# Shaping a minibinder for a DUF669 protein

The target is a DUF669 domain-containing protein from a marine sediment metagenome.

Target sequence: MPFIDMGKEFGNVKEVPLAPEAEYDLRVTDVEEPPGKSYVQATIEITGTDFKNFNHFVNLPNKEKDDRTDEEKSREPGTTAFNKMIFVKRFLVLFGIPFEKNGFNPKDFLGATARAGLTQSVSQNGMRNNNISLPPLPEEG

Starting binder: MPLSRREIEERKEAIRLPMYLLFKKKKGMTQDEFLQMLFGNGPDDDDDDDVEKYFKKFFKVLRSLLQ

A model of the two together, with the target as the first chain:
Amino acid sequence: MPFIDMGKEFGNVKEVPLAPEAEYDLRVTDVEEPPGKSYVQATIEITGTDFKNFNHFVNLPNKEKDDRTDEEKSREPGTTAFNKMIFVKRFLVLFGIPFEKNGFNPKDFLGATARAGLTQSVSQNGMRNNNISLPPLPEEG
Amino acid sequence: MPLSRREIEERKEAIRLPMYLLFKKKKGMTQDEFLQMLFGNGPDDDDDDDVEKYFKKFFKVLRSLLQ
């Protein structure tokens, strides 16, 4: 029977582990706004460790799919949009990124730092990732 | 007639509470952790008006967590 030779390193191949759940110093090393997406993608370095950088996605309300009338919009954001705004603010506050009443500039993410907890969780699409534990905003606490 | 955006959001919101209770029961998840999973983690480019697809995503995530 034919043996399949994968080479001498096959027995030592291992999955690269996620960062254990703990608090870390974090730095944003890259930022992109992928065309046609409703998020900003930040690359996060786990400072002072050998763990791989990971991506954090700052989900935005999708204004292009918001077909509500101007009158409906003036009453209140929908539950989805409201919760996305909360988590956007949590990220900005945690990393000390400046913002105005109506928004922010993603370029201001670069080089921003924070100390935060990381978790290991399954995203909505079933992938295991490190995630930043985004603390509640101080004004709501 | 197609559902309005408001009707879609209402149906999605009606799904979220039972799903939160299931994740709490099966994995001990807090409400804040559940909301962060929905809105604060991973890419969520979910512009989908398909409420059934939205519902099915929760079971994919739950199945993965229970393995």

All structures and changes in binding described here are computed predictions, with no measurement to confirm them.

## The helices and the loop

Against the starting design, E9→M + L65→I is predicted to make a poorer binder. In binder helix 1, methionine still touches target T80 but cannot replace glutamate's hydrogen bond to it. In helix 3, isoleucine loses leucine's contact with target V122. Either loss could matter. The starting design remains the baseline, the best design so far, on which each new variant is built.

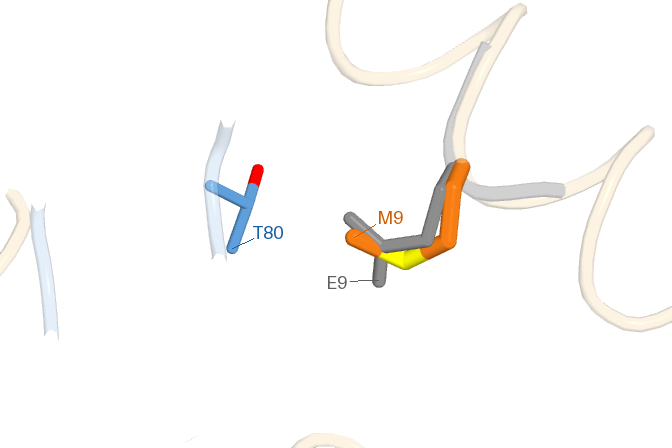
E9→M near target T80, with the old binder overlaid on the new pose, the old side chain gray, the new one orange and the target blue. Dashes in these pictures mark polar contacts in a single prediction; the description keeps to bonds found in a majority of the models.

The F39→L + P43→S change hurts predicted binding. Binder F39, in helix 2, nestles against target T80, N83, K84 and F87, and the smaller leucine no longer reaches K84. In the following loop, serine gives up proline's packing against target Y39 and F57. The binder shifts, plausibly because it covers these surfaces less well.

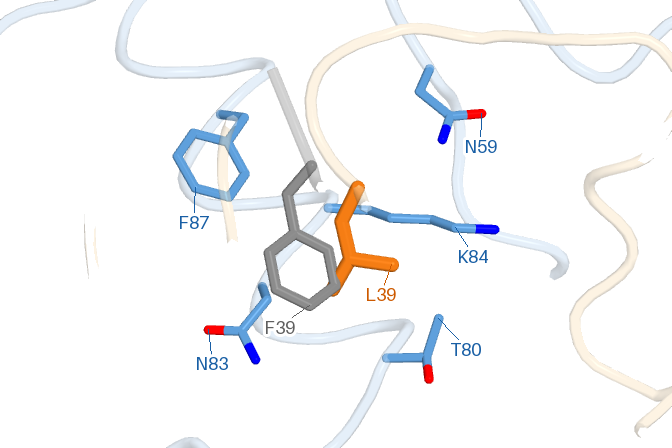
F39→L among target N59, T80, N83, K84 and F87.

With Q36→Y + G42→L, the binder is expected to bind less strongly. Its Q36, in helix 2, hydrogen-bonds to the backbone of target I132 and L134, while the backbone of loop residue G42 bonds to target N59. Larger side chains may crowd these close approaches, though the variant cannot be placed reliably enough to tell.

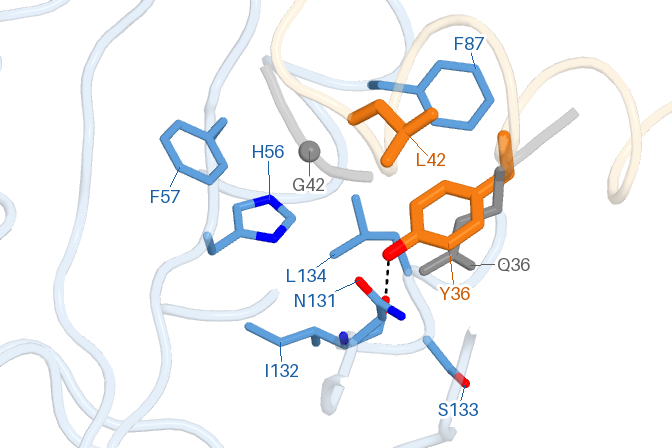
Q36→Y + G42→L near target F57, F87, I132 and L134.

Compared with the baseline, E9→S + E13→D + Q36→F is predicted to give a much poorer binder. The shorter helix 1 side chains may fall short of target T80 and T79, and phenylalanine cannot make glutamine's hydrogen bonds. Both explanations rest on the old contacts, since the new arrangement is uncertain.

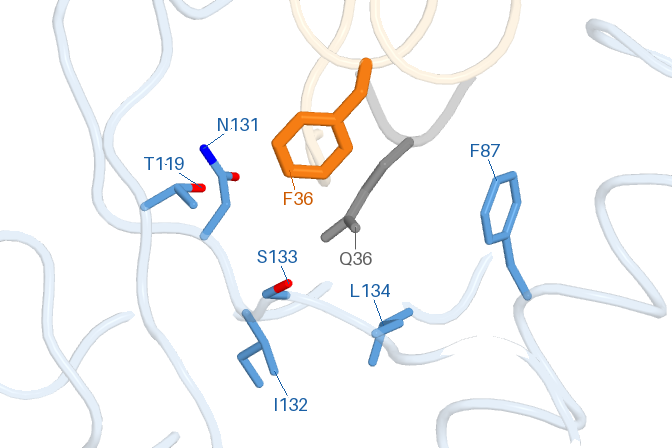
Q36→F beside target F87, I132 and L134.

The Q36→D + G40→F + D45→E change sharply weakens modelled binding and leaves no dependable structure. Aspartate lacks glutamine's hydrogen-bond donor, and a ring may not fit where binder G40 grazes target H56, F57 and F87. Glutamate keeps the charge that pairs loop residue D45 with target K37, making it a less obvious culprit.

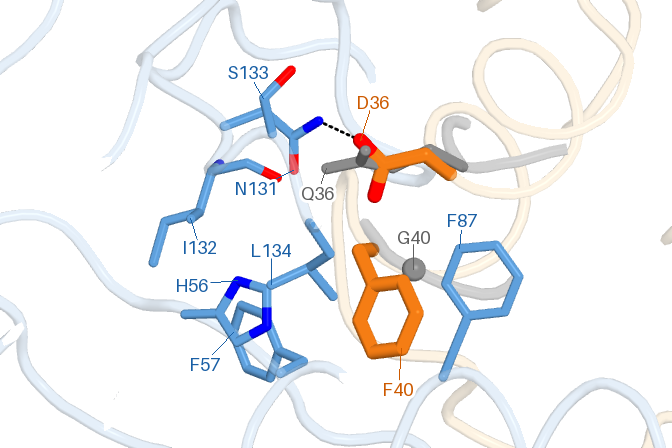
G40→F + Q36→D near target H56, F57, F87 and L134.

Given F39→N + N41→G, the binder is expected to hold the target less tightly. Small, polar asparagine retains only the contact with target F87, and glycine drops the loop's contact with target N131. The binder also moves, breaking the salt bridge from its D45 to target K37.

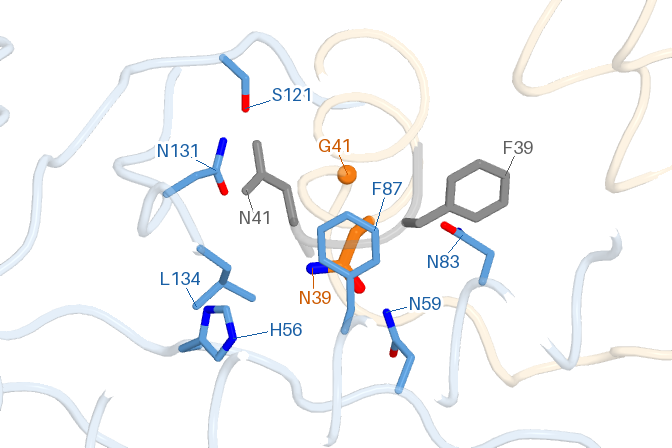
F39→N + N41→G near target N59, N83, F87 and N131.

## Helix 1 and the central contacts

Against the baseline, R5→Y + D44→S + V61→I is predicted to make a better binder. Binder R5 touches target D67 and bonds to the K65 backbone. Tyrosine instead lies against target D66 and R68, with its own backbone bonding to D67, and binder E9 engages target T80 more closely.

In the loop, serine keeps the backbone bond to target N59 but gives up the K84 salt bridge, while helix 3 loses its packing on target V122 and Q124. The gains along helix 1 may outweigh these losses. All three mutations enter the baseline.

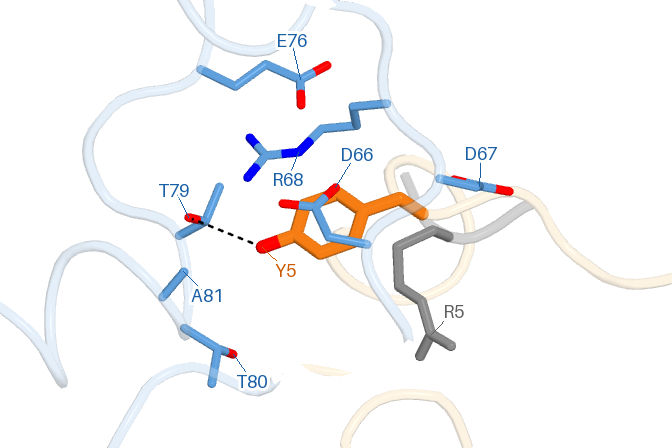
R5→Y beside target D66, D67 and R68.

The Y5→R + S44→D + V51→P change hurts computed binding. Arginine returns to target K65 and D67, aspartate touches target K84 again, and binder R6 loses its salt bridge to target E76. This suggests that Y5 or S44 is useful, although the proline, which makes no lasting target contact, could also disturb helix 3.

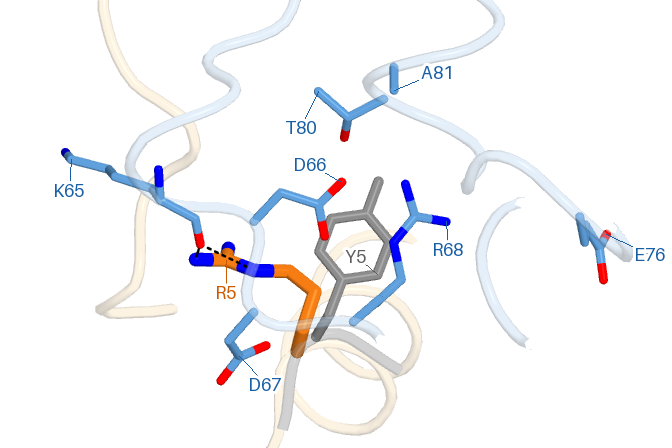
Y5→R near target K65, D66, D67 and R68.

With Q36→T + F39→M + D47→P, the binder is expected to bind about as strongly, so the baseline stays. Threonine touches target F87 but loses the bonds to I132 and L134. Methionine still lies against target N83, K84 and F87, and the loop proline only brushes the target. A long, nonpolar side chain may partly stand in for the ring, and new bonds from binder E9 to target T79 may compensate as the binder shifts.

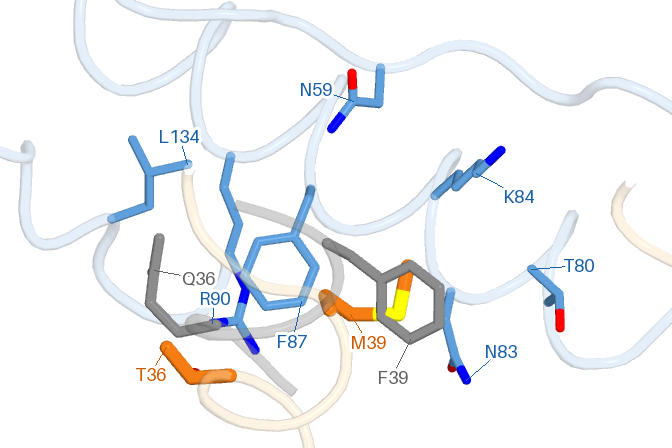
F39→M + Q36→T near target N83, K84, F87 and L134.

Relative to the baseline, F39→D + D48→E is predicted to leave a far poorer binder, with no reliable placement. Glutamate preserves the charge that pairs binder D48 with target K84. Suspicion therefore falls on position 39, where burying a short, charged group against target F87 would be costly.

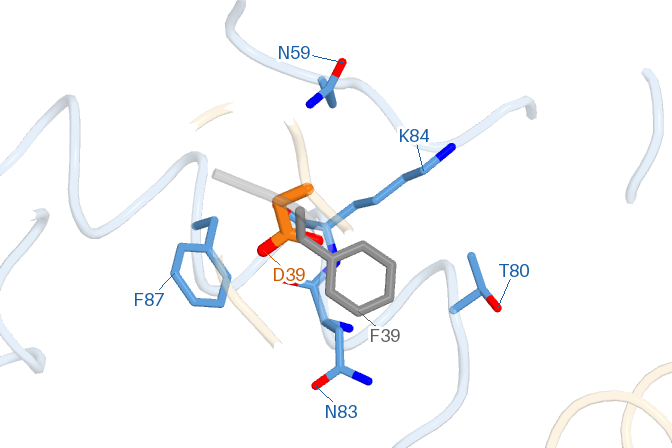
F39→D overlaid on the baseline pose, among target T80, N83, K84 and F87.

The R6→Q + P43→S change lowers predicted affinity. Neutral glutamine loses arginine's salt bridges to target E72 and E76. Serine touches target F57 but no longer Y39, and the binder resettles without the backbone bonds from its G42 and S44 to target N59. Proline's rigidity may help align this loop.

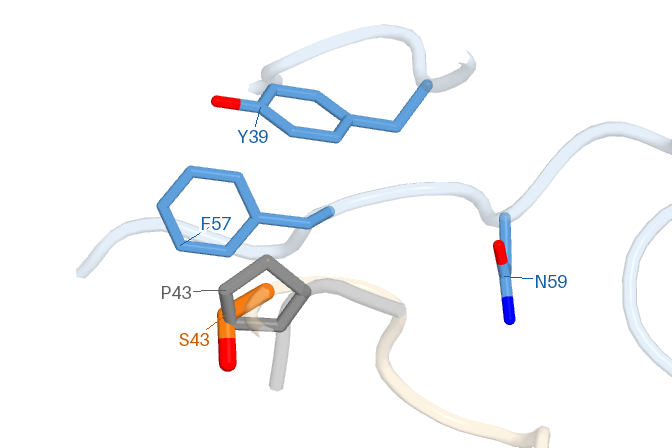
P43→S beside target Y39, F57 and N59.

## The target's Q124 strand and F87 patch

If the binder carries M37→I + S64→G, it is predicted to bind much more strongly. Direct contacts do little to explain this. Methionine has no steady partner, isoleucine only skims target V122 and Q124, and position 64 grazes V122 before and after.

Elsewhere, binder N41 gains a bond to the backbone of target V122, and binder E13 engages target T79. Perhaps the altered side chains in helices 2 and 3 let their neighbors settle closer. Both mutations join the baseline.

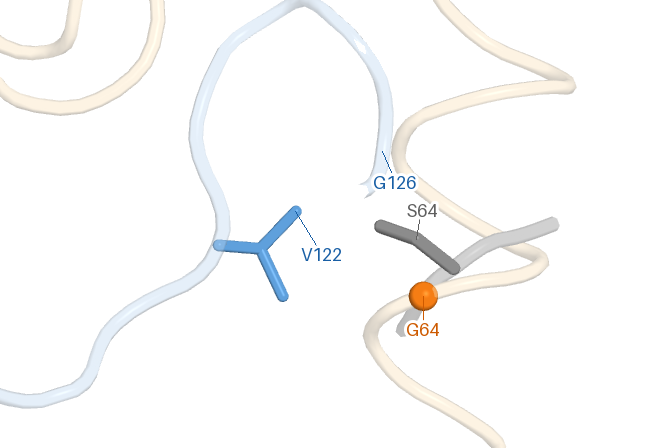
S64→G near target V122 and G126.

Against this new baseline, F39→H + R63→M is predicted to make a much poorer binder, whose position on the target is unclear. Binder R63, in helix 3, has no steady target contact, which points toward position 39. Histidine is aromatic but smaller and more polar than phenylalanine, so a ring alone may not suffice.

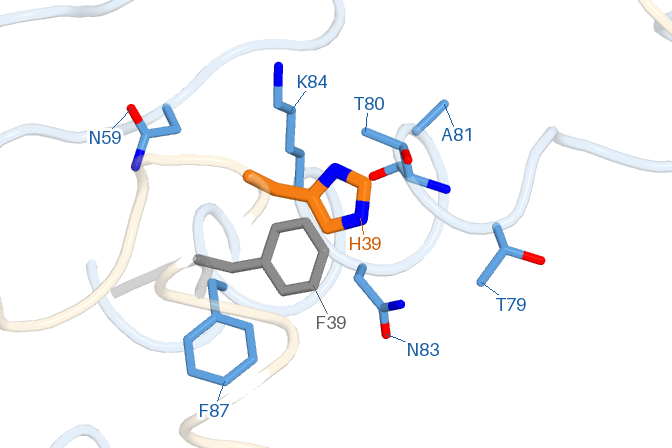
F39→H overlaid on the baseline pose, near target T80, N83, K84 and F87.

The F39→Q + R63→Q + L65→R change badly hurts modelled binding, again without a trustworthy structure. Glutamine resembles methionine in length but brings a polar amide to target F87, and arginine puts a charge where leucine meets target V122. Both probably suit these nonpolar surfaces poorly.

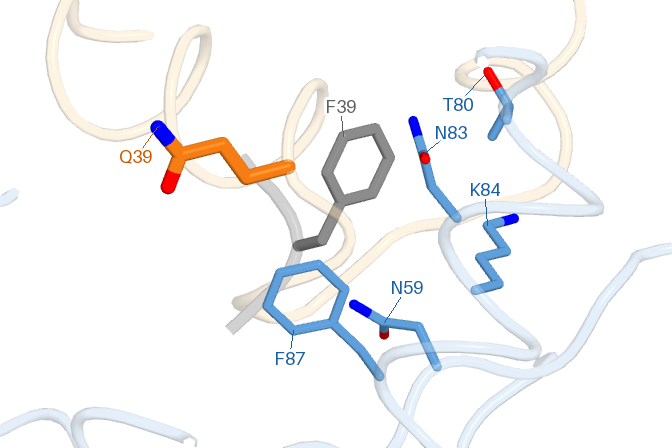
F39→Q among target N59, T80, N83, K84 and F87.

With L35→Y + R63→N + L65→F, the binder is expected to bind far less strongly. Tyrosine adds target N83 to leucine's F87 contact, phenylalanine stays on target V122, and position 63 remains unengaged. However, binder E13 loses target T79, and binder Q36 loses its bond to target I132. The added bulk may displace these polar contacts.

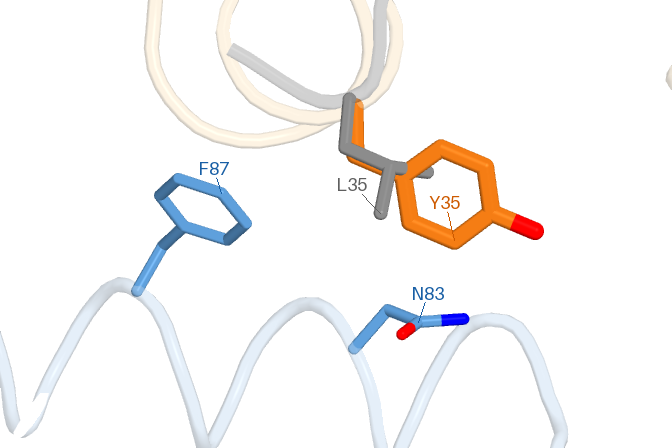
L35→Y beside target N83 and F87.

## The loop between target N59 and Q124

Compared with the baseline, G42→A + D48→S is predicted to give a far poorer binder. The backbone of binder G42 bonds to both target N59 and Q124, whereas alanine keeps only N59. Binder L38 also loses target Q124, and binder N41 loses target S121 and V122. Serine meanwhile forfeits aspartate's bond to target N62 and salt bridge to K84, so either mutation could be responsible.

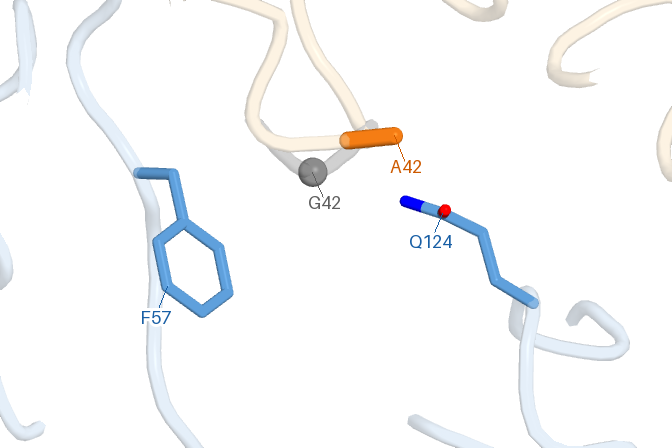
G42→A near target F57 and Q124.

The G42→I + S44→D change greatly weakens computed binding. Isoleucine likewise keeps target N59 and loses Q124, and the same bonds from binder L38 and N41 disappear. Aspartate restores a salt bridge to target K84, which apparently cannot make up the difference.

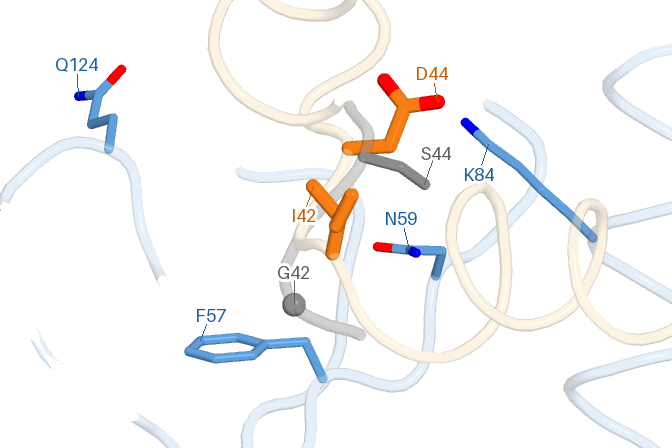
S44→D + G42→I near target F57, N59, K84 and Q124.

Given R16→I + G42→I + K60→N, the binder is expected to bind much more weakly. Position 16 loses its hydrogen bond to target T80, and position 60 its glancing contact around target N125. The bonds to target S121, V122 and Q124 break once more, a recurring pattern that suggests the loop needs glycine's small size or backbone freedom.

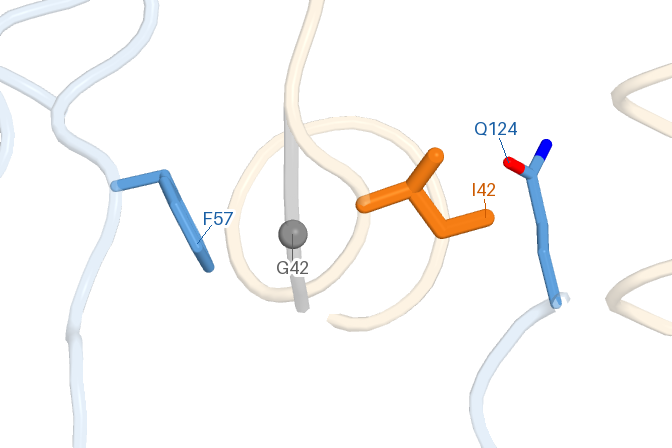
G42→I beside target F57 and Q124.

Against the baseline, I37→L + N41→Q + S44→R is predicted to leave a much poorer binder. Binder N41 bonds to target S121, V122 and Q124, but glutamine, one carbon longer, merely rests on N131. Leucine loses isoleucine's light touch on that strand, while position 44 trades serine's side-chain bond to target N59 for a backbone bond to K84. The loop's fit seems to depend on short side chains.

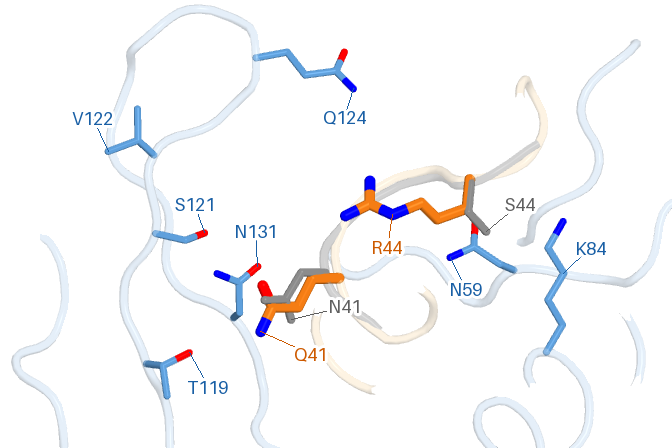
N41→Q + S44→R near target N59, K84, S121, Q124 and N131.

## What this target wants

The best design carries R5→Y + M37→I + D44→S + V61→I + S64→G. It has a confidently modelled interface and is predicted to bind far better than the start.

Final binder: MPLSYREIEERKEAIRLPMYLLFKKKKGMTQDEFLQILFGNGPSDDDDDDVEKYFKKFFKILRGLLQ

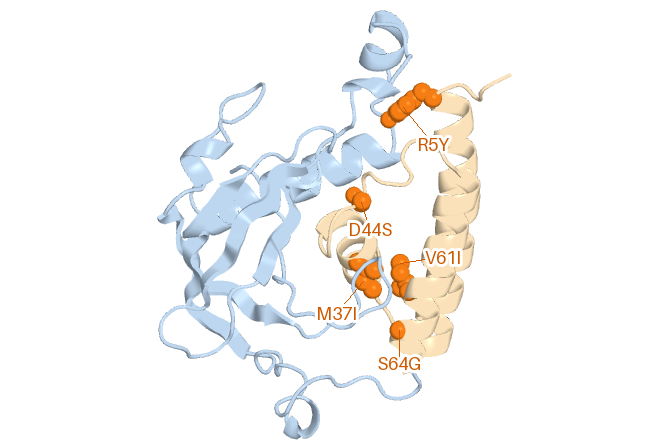
The final complex, with the target pale blue, the binder pale orange and side chains that differ from the start as orange spheres.

No mutation appears alone, so each preference is an inference. At the center, the predictions favor nonpolar binder side chains against target F87: leucine at 35 and phenylalanine at 39, with methionine a possible substitute there. Beside them, binder D32 pairs with target R90, and binder Q36 bonds to the target backbone, although threonine is tolerated in one combination.

In the binder's loop, they favor N41, G42 and S44 for hydrogen bonds to target N59 and the Q124 strand, P43 against target Y39 and F57, and acidic D48 near target K84. Helix 1 does best with Y5 and the long polar side chains of E9, E13 and R16. Near target V122, the favored combination is binder I37, G64 and L65.

The predictions argue against polar or charged residues at binder position 39, aromatic rings at 35, 36 or 40, any side chain at 42, and salt bridges gained at the expense of the loop's hydrogen bonds.